A glutamate sits among the largely nonpolar strands that form this binding site on a Rieske domain-containing protein from a Pelagibacterales bacterium. The binder is a 116-residue nanobody. All structures and binding effects described here are predicted by computer, not measured in a laboratory.

Target sequence: MVNSNSNIYKGYNQAKPVGYDKEISHTNFGTPGGEYLRRYWHPVALTSEVSTTPLQIKILGEDLVIFKTTKNKIGLVHKNCPHRRASLVYGKCETNGIRCCYHGWLFSPDGEILETPGEDPDSKQAEQVRKKFKLGAYPIKEFNGIVFAYMGPPEKIPHFLIMMRMKFQIL

Starting nanobody: QVQLVESGGGLVRTGGSLRLSCAASGSISSFTMFKWYRQAPGLQREWIATIMSLLVERYASSVEGRFTGSRENEETVYLYLNNLEPEDTAVYYCEVLDLRRLRSYWGQGTQVTVSS

Modelled complex:
């Protein structure tokens, strides 16, 4: 479920610069090589490899988690929960998203906060939490048994089927 | 006929390093995924790394931080083994999955032996 005007996909805008190692930084966030490569859909996993057991994956220098909800929706999100930095690799995949193991926050595949246990969901405090804390997420497309992700600016997302035909020659 | 060849194994001391290579030849498509496995004597083969593209990598927790994969092109990948320990002694295998044909191919392996 990819939105071409994806203000809901916060991964690119929340990505942080990675290390000073020149070999690693040539493609990392903020480098000229990394920015070029982020403008394309990339194969990141086989569909058969993504399950309700979260899988740690490093893409373009970012530590991420790829997971599947029990309704077969795939999410690609930053590894660390924004609340207390717990790793979502240990989270539980549920019907509507992935639940962090530490305080039980639930995130959708799009990175939206769905539940913050211990907070009244209609309170101003819960509203402020949802505004303050964001889980970075990236758009996902499944095609021909392969999972693709786009990690560039959400407003620059290429048309998926055109790119598959022109760049990967799959269509 | 696709042929897949691993190379670069050998004998090294604890703390040493090796570079393994895996090269595919023959009628393989230009759209591939590589996986590295190892099998110590008497144990089951274990996955240790996946190189999906030049940009996408995954590692088993037992080797993360010590082993680094890289990909030269659609037919060739490397696995850099650093800070080797005797427990890393194994035959290392490469699998290539041709993503266009949905077929996988295996090499015969390369021996890595780490001495104390």
């Amino acid at each position: 479920m990819v939105n071409s005007n994806s203000n809901i996909y916060k991964g690119y805008n929340q990505a942080k610069p990675v290390g000073y190692d020149k070999e690693i930084s040539h493609t990392n966030f903020g480098t000229p090589g990394g920015e070029y490569l982020r403008r394309y859909w990339h194969p990141v996993a086989l569909t058969s490899e993504v399950s309700t057991t979260p899988l740690q994956i490093k893409i373009l220098g970012e530590d991420l988690v790829i997971f599947k909800t029990t309704k077969n929706k795939i999410g690609l999100v930053h590894k660390n929960c924004p609340h207390r930095r717990a790793s979502l690799v240990y989270g539980k995949c549920e019907t509507n998203g992935i639940r962090c193991c530490y305080h039980g926050w639930l995130f959708s595949p799009d990175g939206e906060i769905l539940e913050t246990p211990g907070e009244d969901p209609d309170s101003k405090q819960a509203e402020q939490v949802r505004k303050k804390f964001k889980l970075g997420a990236y758009p996902i497309k499944e095609f021909n048994g392969i999972v693709f992700a786009y990690m560039g600016p959400p407003e620059k997302i290429p048309h998926f089927l055109i790119m598959m035909r022109m760049k990967f020659q799959i269509l | 006929q696709v042929q897949l060849v691993e190379s670069g194994g050998g004998l090294v001391r604890t703390g040493g390093s090796l570079r393994l290579s895996c090269a595919a030849s023959g009628s393989i498509s230009s759209f591939t995924m590589f996986k590295w496995y190892r099998q110590a004597p008497g144990l089951q083969r274990e996955w240790i790394a996946t190189i999906m593209s030049l940009l996408v990598e995954r590692y088993a927790s037992s080797v993360e931080g010590r082993f680094t994969g890289s990909r030269e092109n659609e037919e060739t990948v490397y696995l850099y083994l650093n800070n080797l320990e005797p427990e890393d002694t194994a035959v290392y295998y490469c699998e290539v999955l041709d993503l266009r044909r949905l077929r996988s191919y295996w090499g015969q392996g390369t021996q890595v032996t780490v001495s104390s």

Numbering runs sequentially along each chain, rather than by an antibody scheme. Edits are always in the binder, whose recognition loops are CDR1, CDR2 and CDR3. Each mutant is built from and compared with the parent sequence, the best design so far.

## Mutant 1

Is binding to the target diminished by S53L and L55N? No, it is predicted to be about the same, and the parent sequence stays. In CDR2, Asn55 trades packing and a backbone hydrogen bond for hydrogen bonds to target Ser25 and Thr27, while Leu53 finds no steady partner. Binder Leu54 now meets target Leu37, Ile59 and Leu60, perhaps compensating.

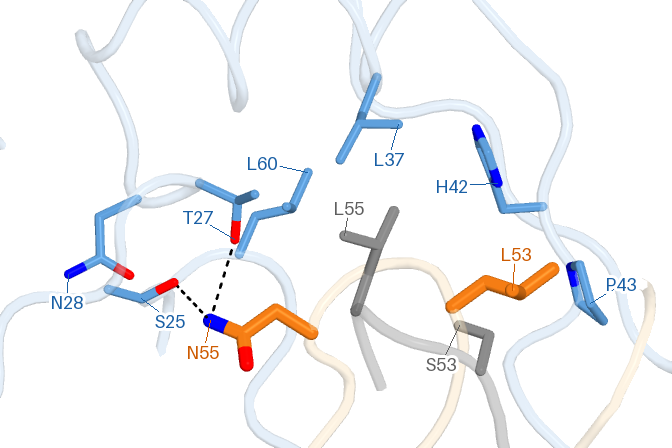
L55N and S53L near target Ser25, Thr27 and Pro43, with old side chains gray, new ones orange and target residues blue. Only one of the repeated predictions is pictured each time, with dashes for its possible hydrogen bonds; the discussion ignores those that don't recur across predictions.

## Mutant 2

How do L55F, R100V and L102M alter the way the binder recognises the target? Predicted recognition improves, making this the parent sequence. The larger ring of Phe55 adds target Ile59 to contacts with Leu37, His42 and Leu60. In CDR3, Val100 rests against target Phe168 instead of bonding to its backbone, and Met102 grazes the surface. Better nonpolar packing may help, but no edit is isolated.

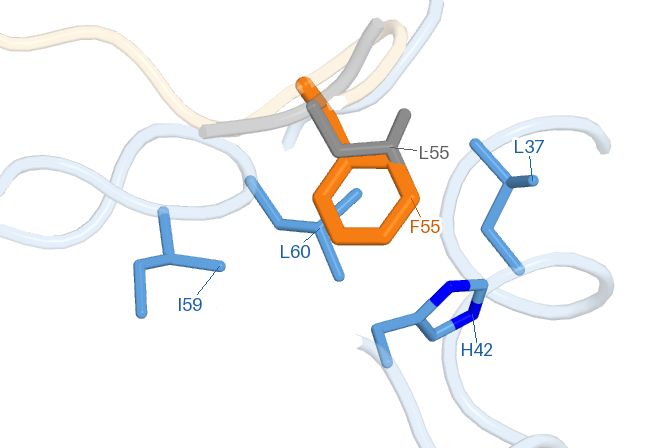
L55F among target Leu37, His42, Ile59 and Leu60.

## Mutant 3

How is the thermodynamic favourability of binding affected by F55L, E57S and V100I? It is computed to be essentially unaffected, so none is kept. Binder Leu55 and Ser57 retain backbone hydrogen bonds to target Leu60 and Lys58, and binder Ile100 still meets target Phe168. Position 55 loses its packing, and the contacts do not explain why this is tolerated.

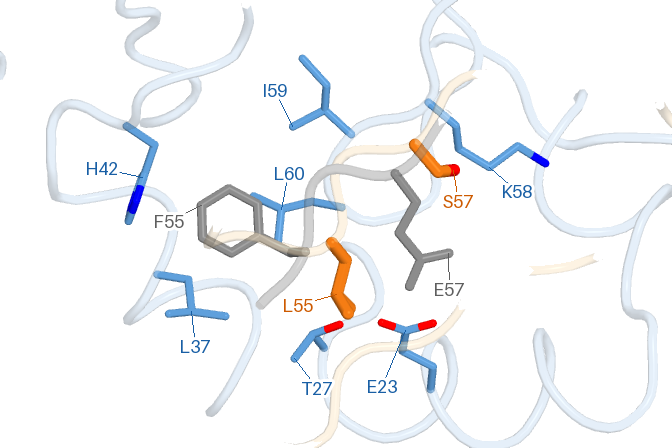
F55L and E57S near target Leu37, Lys58 and Leu60.

## Mutant 4

Is binding diminished by F55A, L99M and V100W? Yes, predicted binding is weaker. Binder Ala55 only brushes the target and loses its backbone hydrogen bond. That probably outweighs the gains in CDR3, where Met99 reaches target Pro43 and the tryptophan reaches target Ile170 and Leu171.

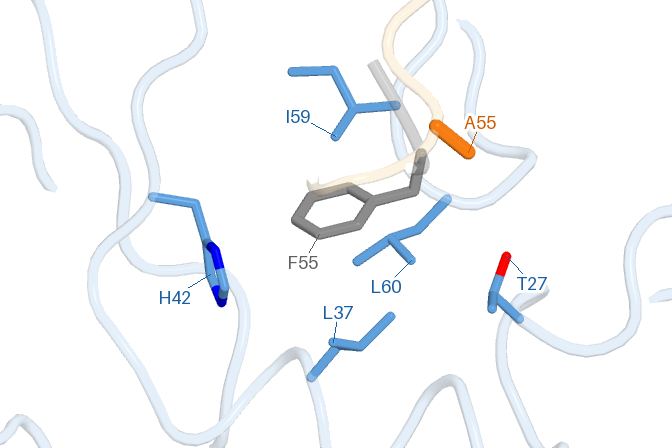
F55A beside target Leu37, His42 and Leu60.

## Mutant 5

How do L54A, V56T and E57F alter recognition? It improves in the model, and all three CDR2 edits join the parent sequence. Binder Thr56, shaped like valine, keeps the same packing, Phe57 keeps the backbone bond, and Ala54 has no steady contact. Binder Phe31 gains target Ile146 while binder Phe55 loses target Ile59, leaving the improvement without a clear explanation.

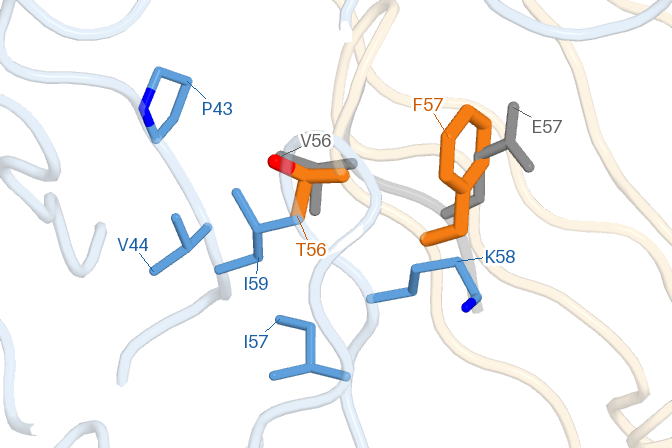
V56T and E57F along target Val44, Ile57, Lys58 and Ile59.

## Mutant 6

What happens to the favourability of binding with F31P, T56P and L97Y? It is predicted to fall sharply, and no reliable complex emerges. In the parent sequence, Phe31 of CDR1 nestles among target Pro43, Ile146, Phe148, Lys167 and Phe168. Losing that ring, or constraining two loops with proline, could be responsible.

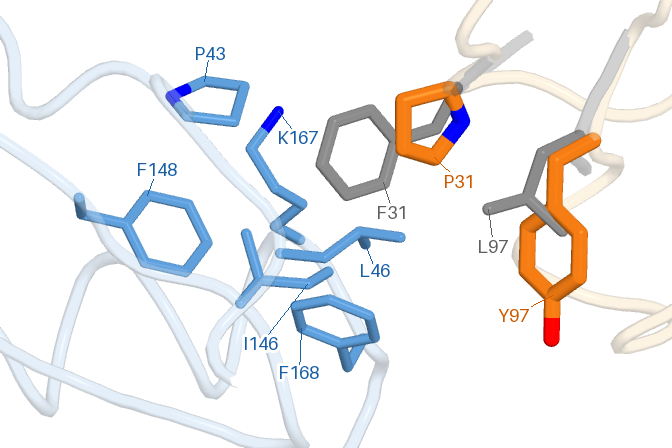
F31P and L97Y laid onto the earlier pose, near target Pro43, Leu46 and Phe168.

## Mutant 7

Do T56S and L97M diminish binding? No, modelled binding is about level, and the parent sequence stands. The smaller Ser56 of the binder loses target Val44 and Ile57 but keeps Ile59. In CDR3, Met97 offers target Leu46 a nonpolar partner, as leucine does.

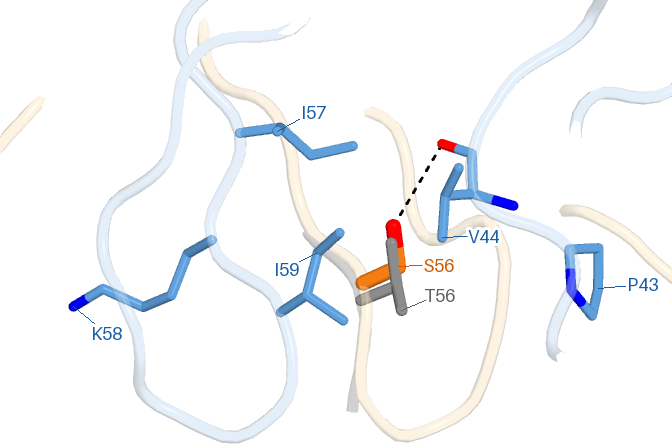
T56S beside target Val44, Ile57 and Ile59.

## Mutant 8

How do K35W, F55T and T56Q change recognition? Predicted recognition worsens greatly, and the binder cannot be placed with confidence. The edits remove both the CDR1 lysine that pairs with target Glu49 and the CDR2 ring that covers target Leu37 and Leu60. Either loss may matter.

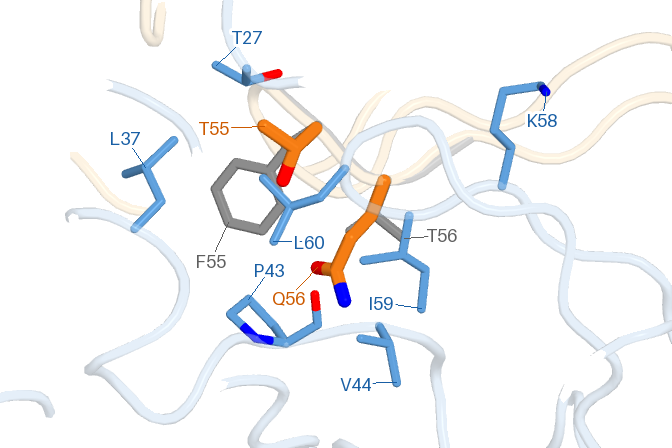
T56Q and F55T laid onto the earlier pose, near target Leu37, Val44 and Leu60.

## Mutant 9

How is the favourability of binding affected by T56W, R58N and L97I? It goes down in the prediction. Neutral Asn58 in CDR2 cannot replace arginine's salt bridge to target Glu49, a plausible cost. Binder Trp56 also loses target Ile57, binder Ile97 hardly reaches target Leu46, and the framework's Glu64 loses its hydrogen bond to target Gln56.

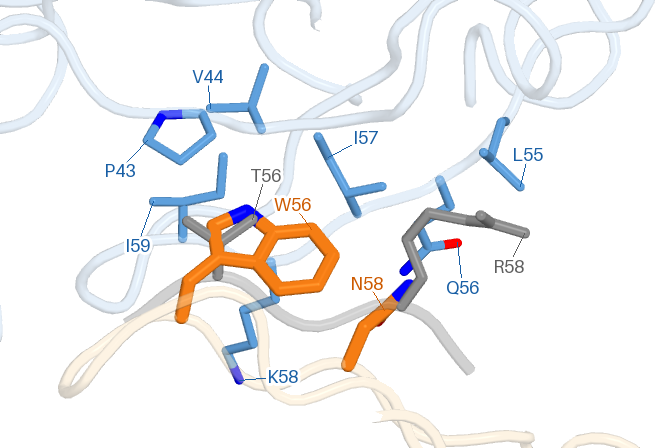
T56W and R58N near target Val44, Gln56 and Ile57.

## Mutant 10

Is binding diminished by F55R, T56G and L97I? Yes, predicted binding is far weaker, with no dependable structure to inspect. Arginine would bring charge to a mostly nonpolar patch, and glycine leaves no side chain for target Val44, Ile57 and Ile59, so CDR2 may lose its footing.

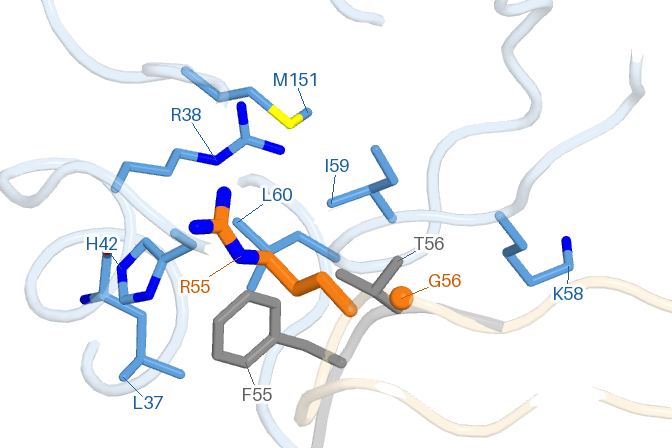
F55R and T56G laid onto the earlier pose, near target Leu37, Ile59 and Leu60.

## Mutant 11

What do F55L and T56I do to recognition? It is predicted to worsen. Binder Leu55 lies against target Thr27 and Leu37, giving up His42 and Leu60 along with the backbone bond. Binder Ile56 keeps only target Ile59. Since mutant 3 tolerates F55L, the cost may come from isoleucine or from the combination.

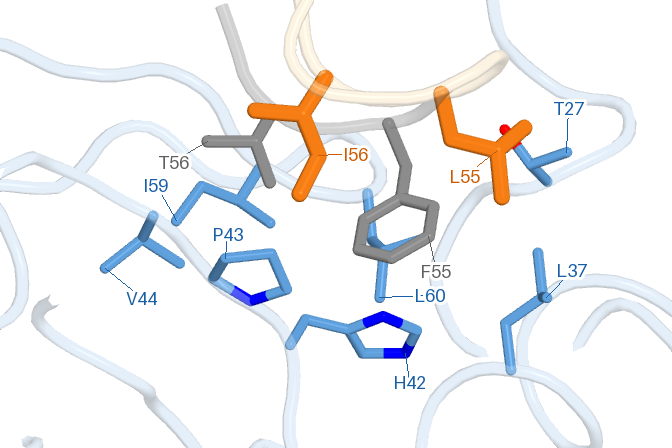
F55L and T56I near target Thr27, Leu37 and Ile59.

## Mutant 12

How do R58V, L97I and L99Y affect the favourability of binding? It drops steeply in the model. Binder Val58 still touches target Ile57 but cannot pair with Glu49. Binder Tyr99 reaches target Pro43 as binder Phe31 loses target Pro43 and Phe148, suggesting that the two rings compete for room.

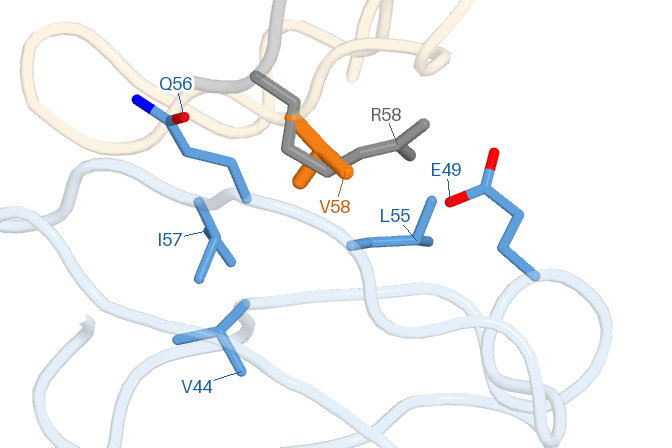
R58V near target Val44, Glu49 and Ile57.

## Mutant 13

Is binding diminished by S53T and R101T? No, it is predicted to be enhanced, and both edits enter the parent sequence. In CDR2, Thr53 settles against target Pro43, where serine has no steady contact, plausibly through its extra methyl group. Binder position 101 has no steady partner before or after, though removing its charge could contribute.

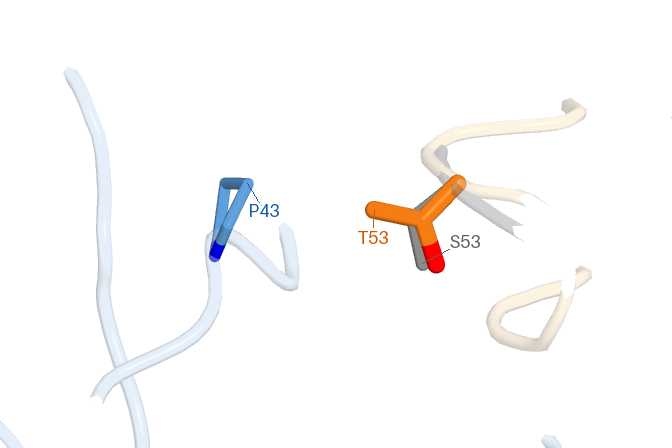
S53T beside target Pro43.

## Mutant 14

How do F31E, T56Y and R58H alter recognition? Computed recognition is much worse. Binder Glu31 forms a salt bridge with target Lys167 but abandons Pro43, Ile146 and Phe148, and binder His58 loses the bridge to target Glu49. Binder Tyr56 takes over a hydrogen bond to the target's Val44 backbone, but the new polar contacts apparently cannot repay the losses.

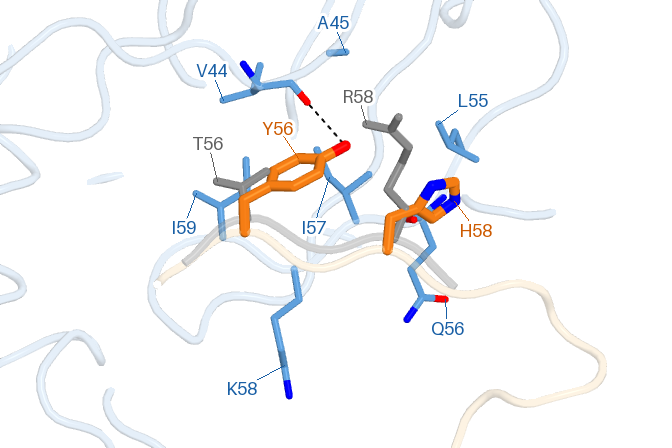
T56Y and R58H near target Val44, Leu55 and Ile57.

## Mutant 15

How does the favourability of binding respond to F31D and F55I? It is predicted to fall a long way. The nanobody docks differently, its Asp31 pairing with target Arg39 and its Ile55 holding no steady contact. The two phenylalanines may help set the usual orientation.

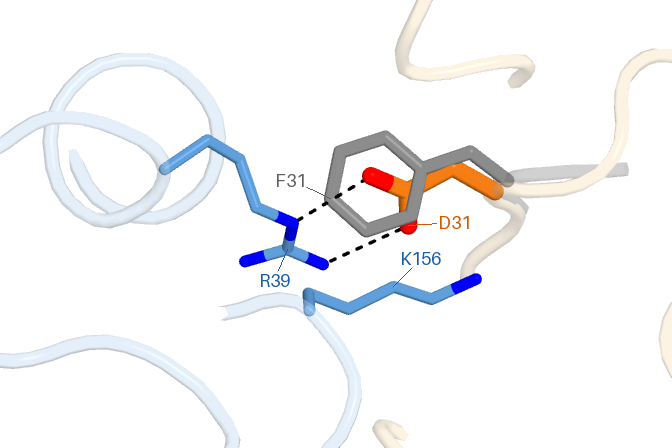
F31D near target Arg39 and Lys156, with the old binder laid onto the new pose.

## Mutant 16

Do M52W and T56Q diminish binding? Yes, in the prediction they do. In CDR2, Trp52 adds target Leu46, and the glutamine bonds to the target's Val44 backbone. However, binder Met33 loses target Leu46, binder Phe31 loses target Ile146, and the backbone bond to target Lys58 breaks. The added bulk may displace existing contacts.

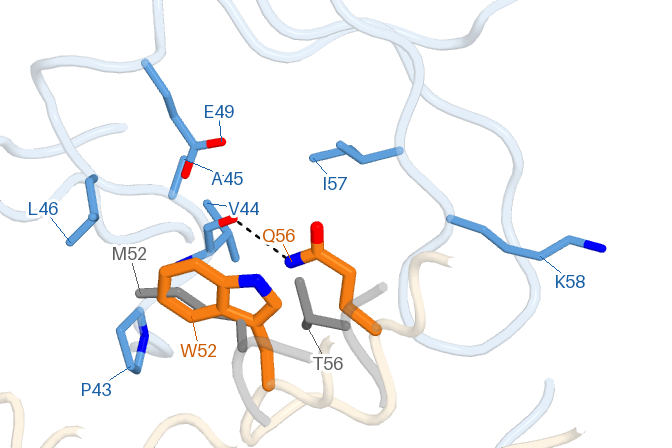
M52W and T56Q near target Val44, Leu46 and Lys58.

## Mutant 17

How is recognition altered by F31Y, M52F and F55Y? It worsens greatly in the model. Binder Phe52 adds target Leu46, and binder Tyr55 hydrogen-bonds to target His42. Binder Tyr31 bonds to the target's Lys167 backbone but leaves Pro43, Ile146 and Phe148, perhaps because its hydroxyl suits that nonpolar cluster poorly. Binder Glu64 also approaches the like-charged target Asp63.

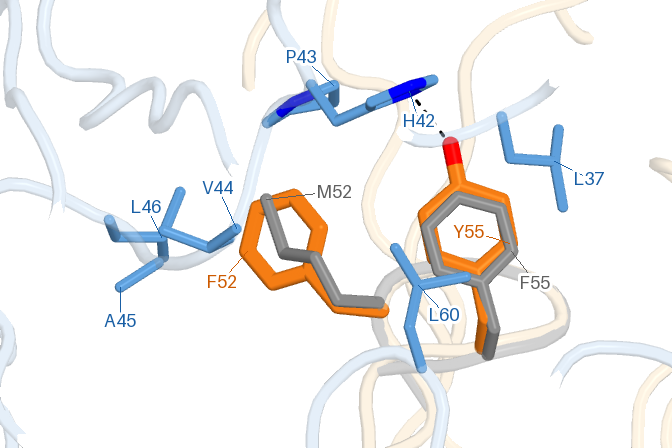
F55Y and M52F near target His42, Leu46 and Leu60.

## Mutant 18

How is the favourability of binding affected by F55Y, L99W and M102G? It is computed to go down sharply. Binder Tyr55 exchanges target His42 and Ile59 for Thr27, and binder Gly102 gives up only glancing contacts. Binder Trp99 holds target Ile146 while binder Phe31 loses target Pro43 and Ile146, suggesting crowding as in mutant 12.

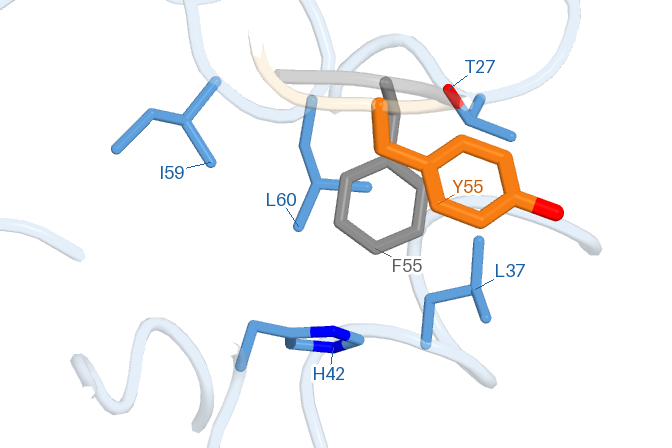
F55Y among target Thr27, Leu37, His42 and Leu60.

## What the target wants

Mutant 13 is the best design overall, carrying S53T, L54A, L55F, V56T, E57F, R100V, R101T and L102M. It is predicted to bind far better than the starting nanobody, with moderate confidence in the modelled interface.

Final sequence: QVQLVESGGGLVRTGGSLRLSCAASGSISSFTMFKWYRQAPGLQREWIATIMTAFTFRYASSVEGRFTGSRENEETVYLYLNNLEPEDTAVYYCEVLDLVTMRSYWGQGTQVTVSS

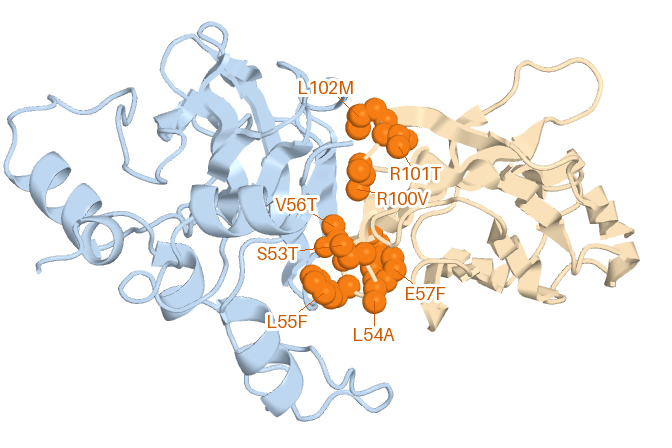
The final complex, with the target pale blue, the binder pale orange and side chains that differ from the start as orange spheres.

The predictions favour phenylalanine at binder position 31, against target Pro43, Ile146, Phe148 and Phe168, and at binder position 55, against target Leu37, His42 and Leu60, although the latter is sometimes replaceable. They also favour keeping binder Lys35 and Arg58 as positive partners for target Glu49, along with the CDR2 backbone bonds to target Lys58 and Leu60.

Elsewhere on the binder, modest side chains fare best: methionine at 52, threonine at 53, a small residue at 56, and leucine at 97 and 99. Every mutant combines edits, so individual effects remain inferences. With that caution, the predictions argue against charge or polarity at 31, loss of arginine at 58, proline or glycine at 56, and large rings at 52 or 99 that may disturb their neighbours.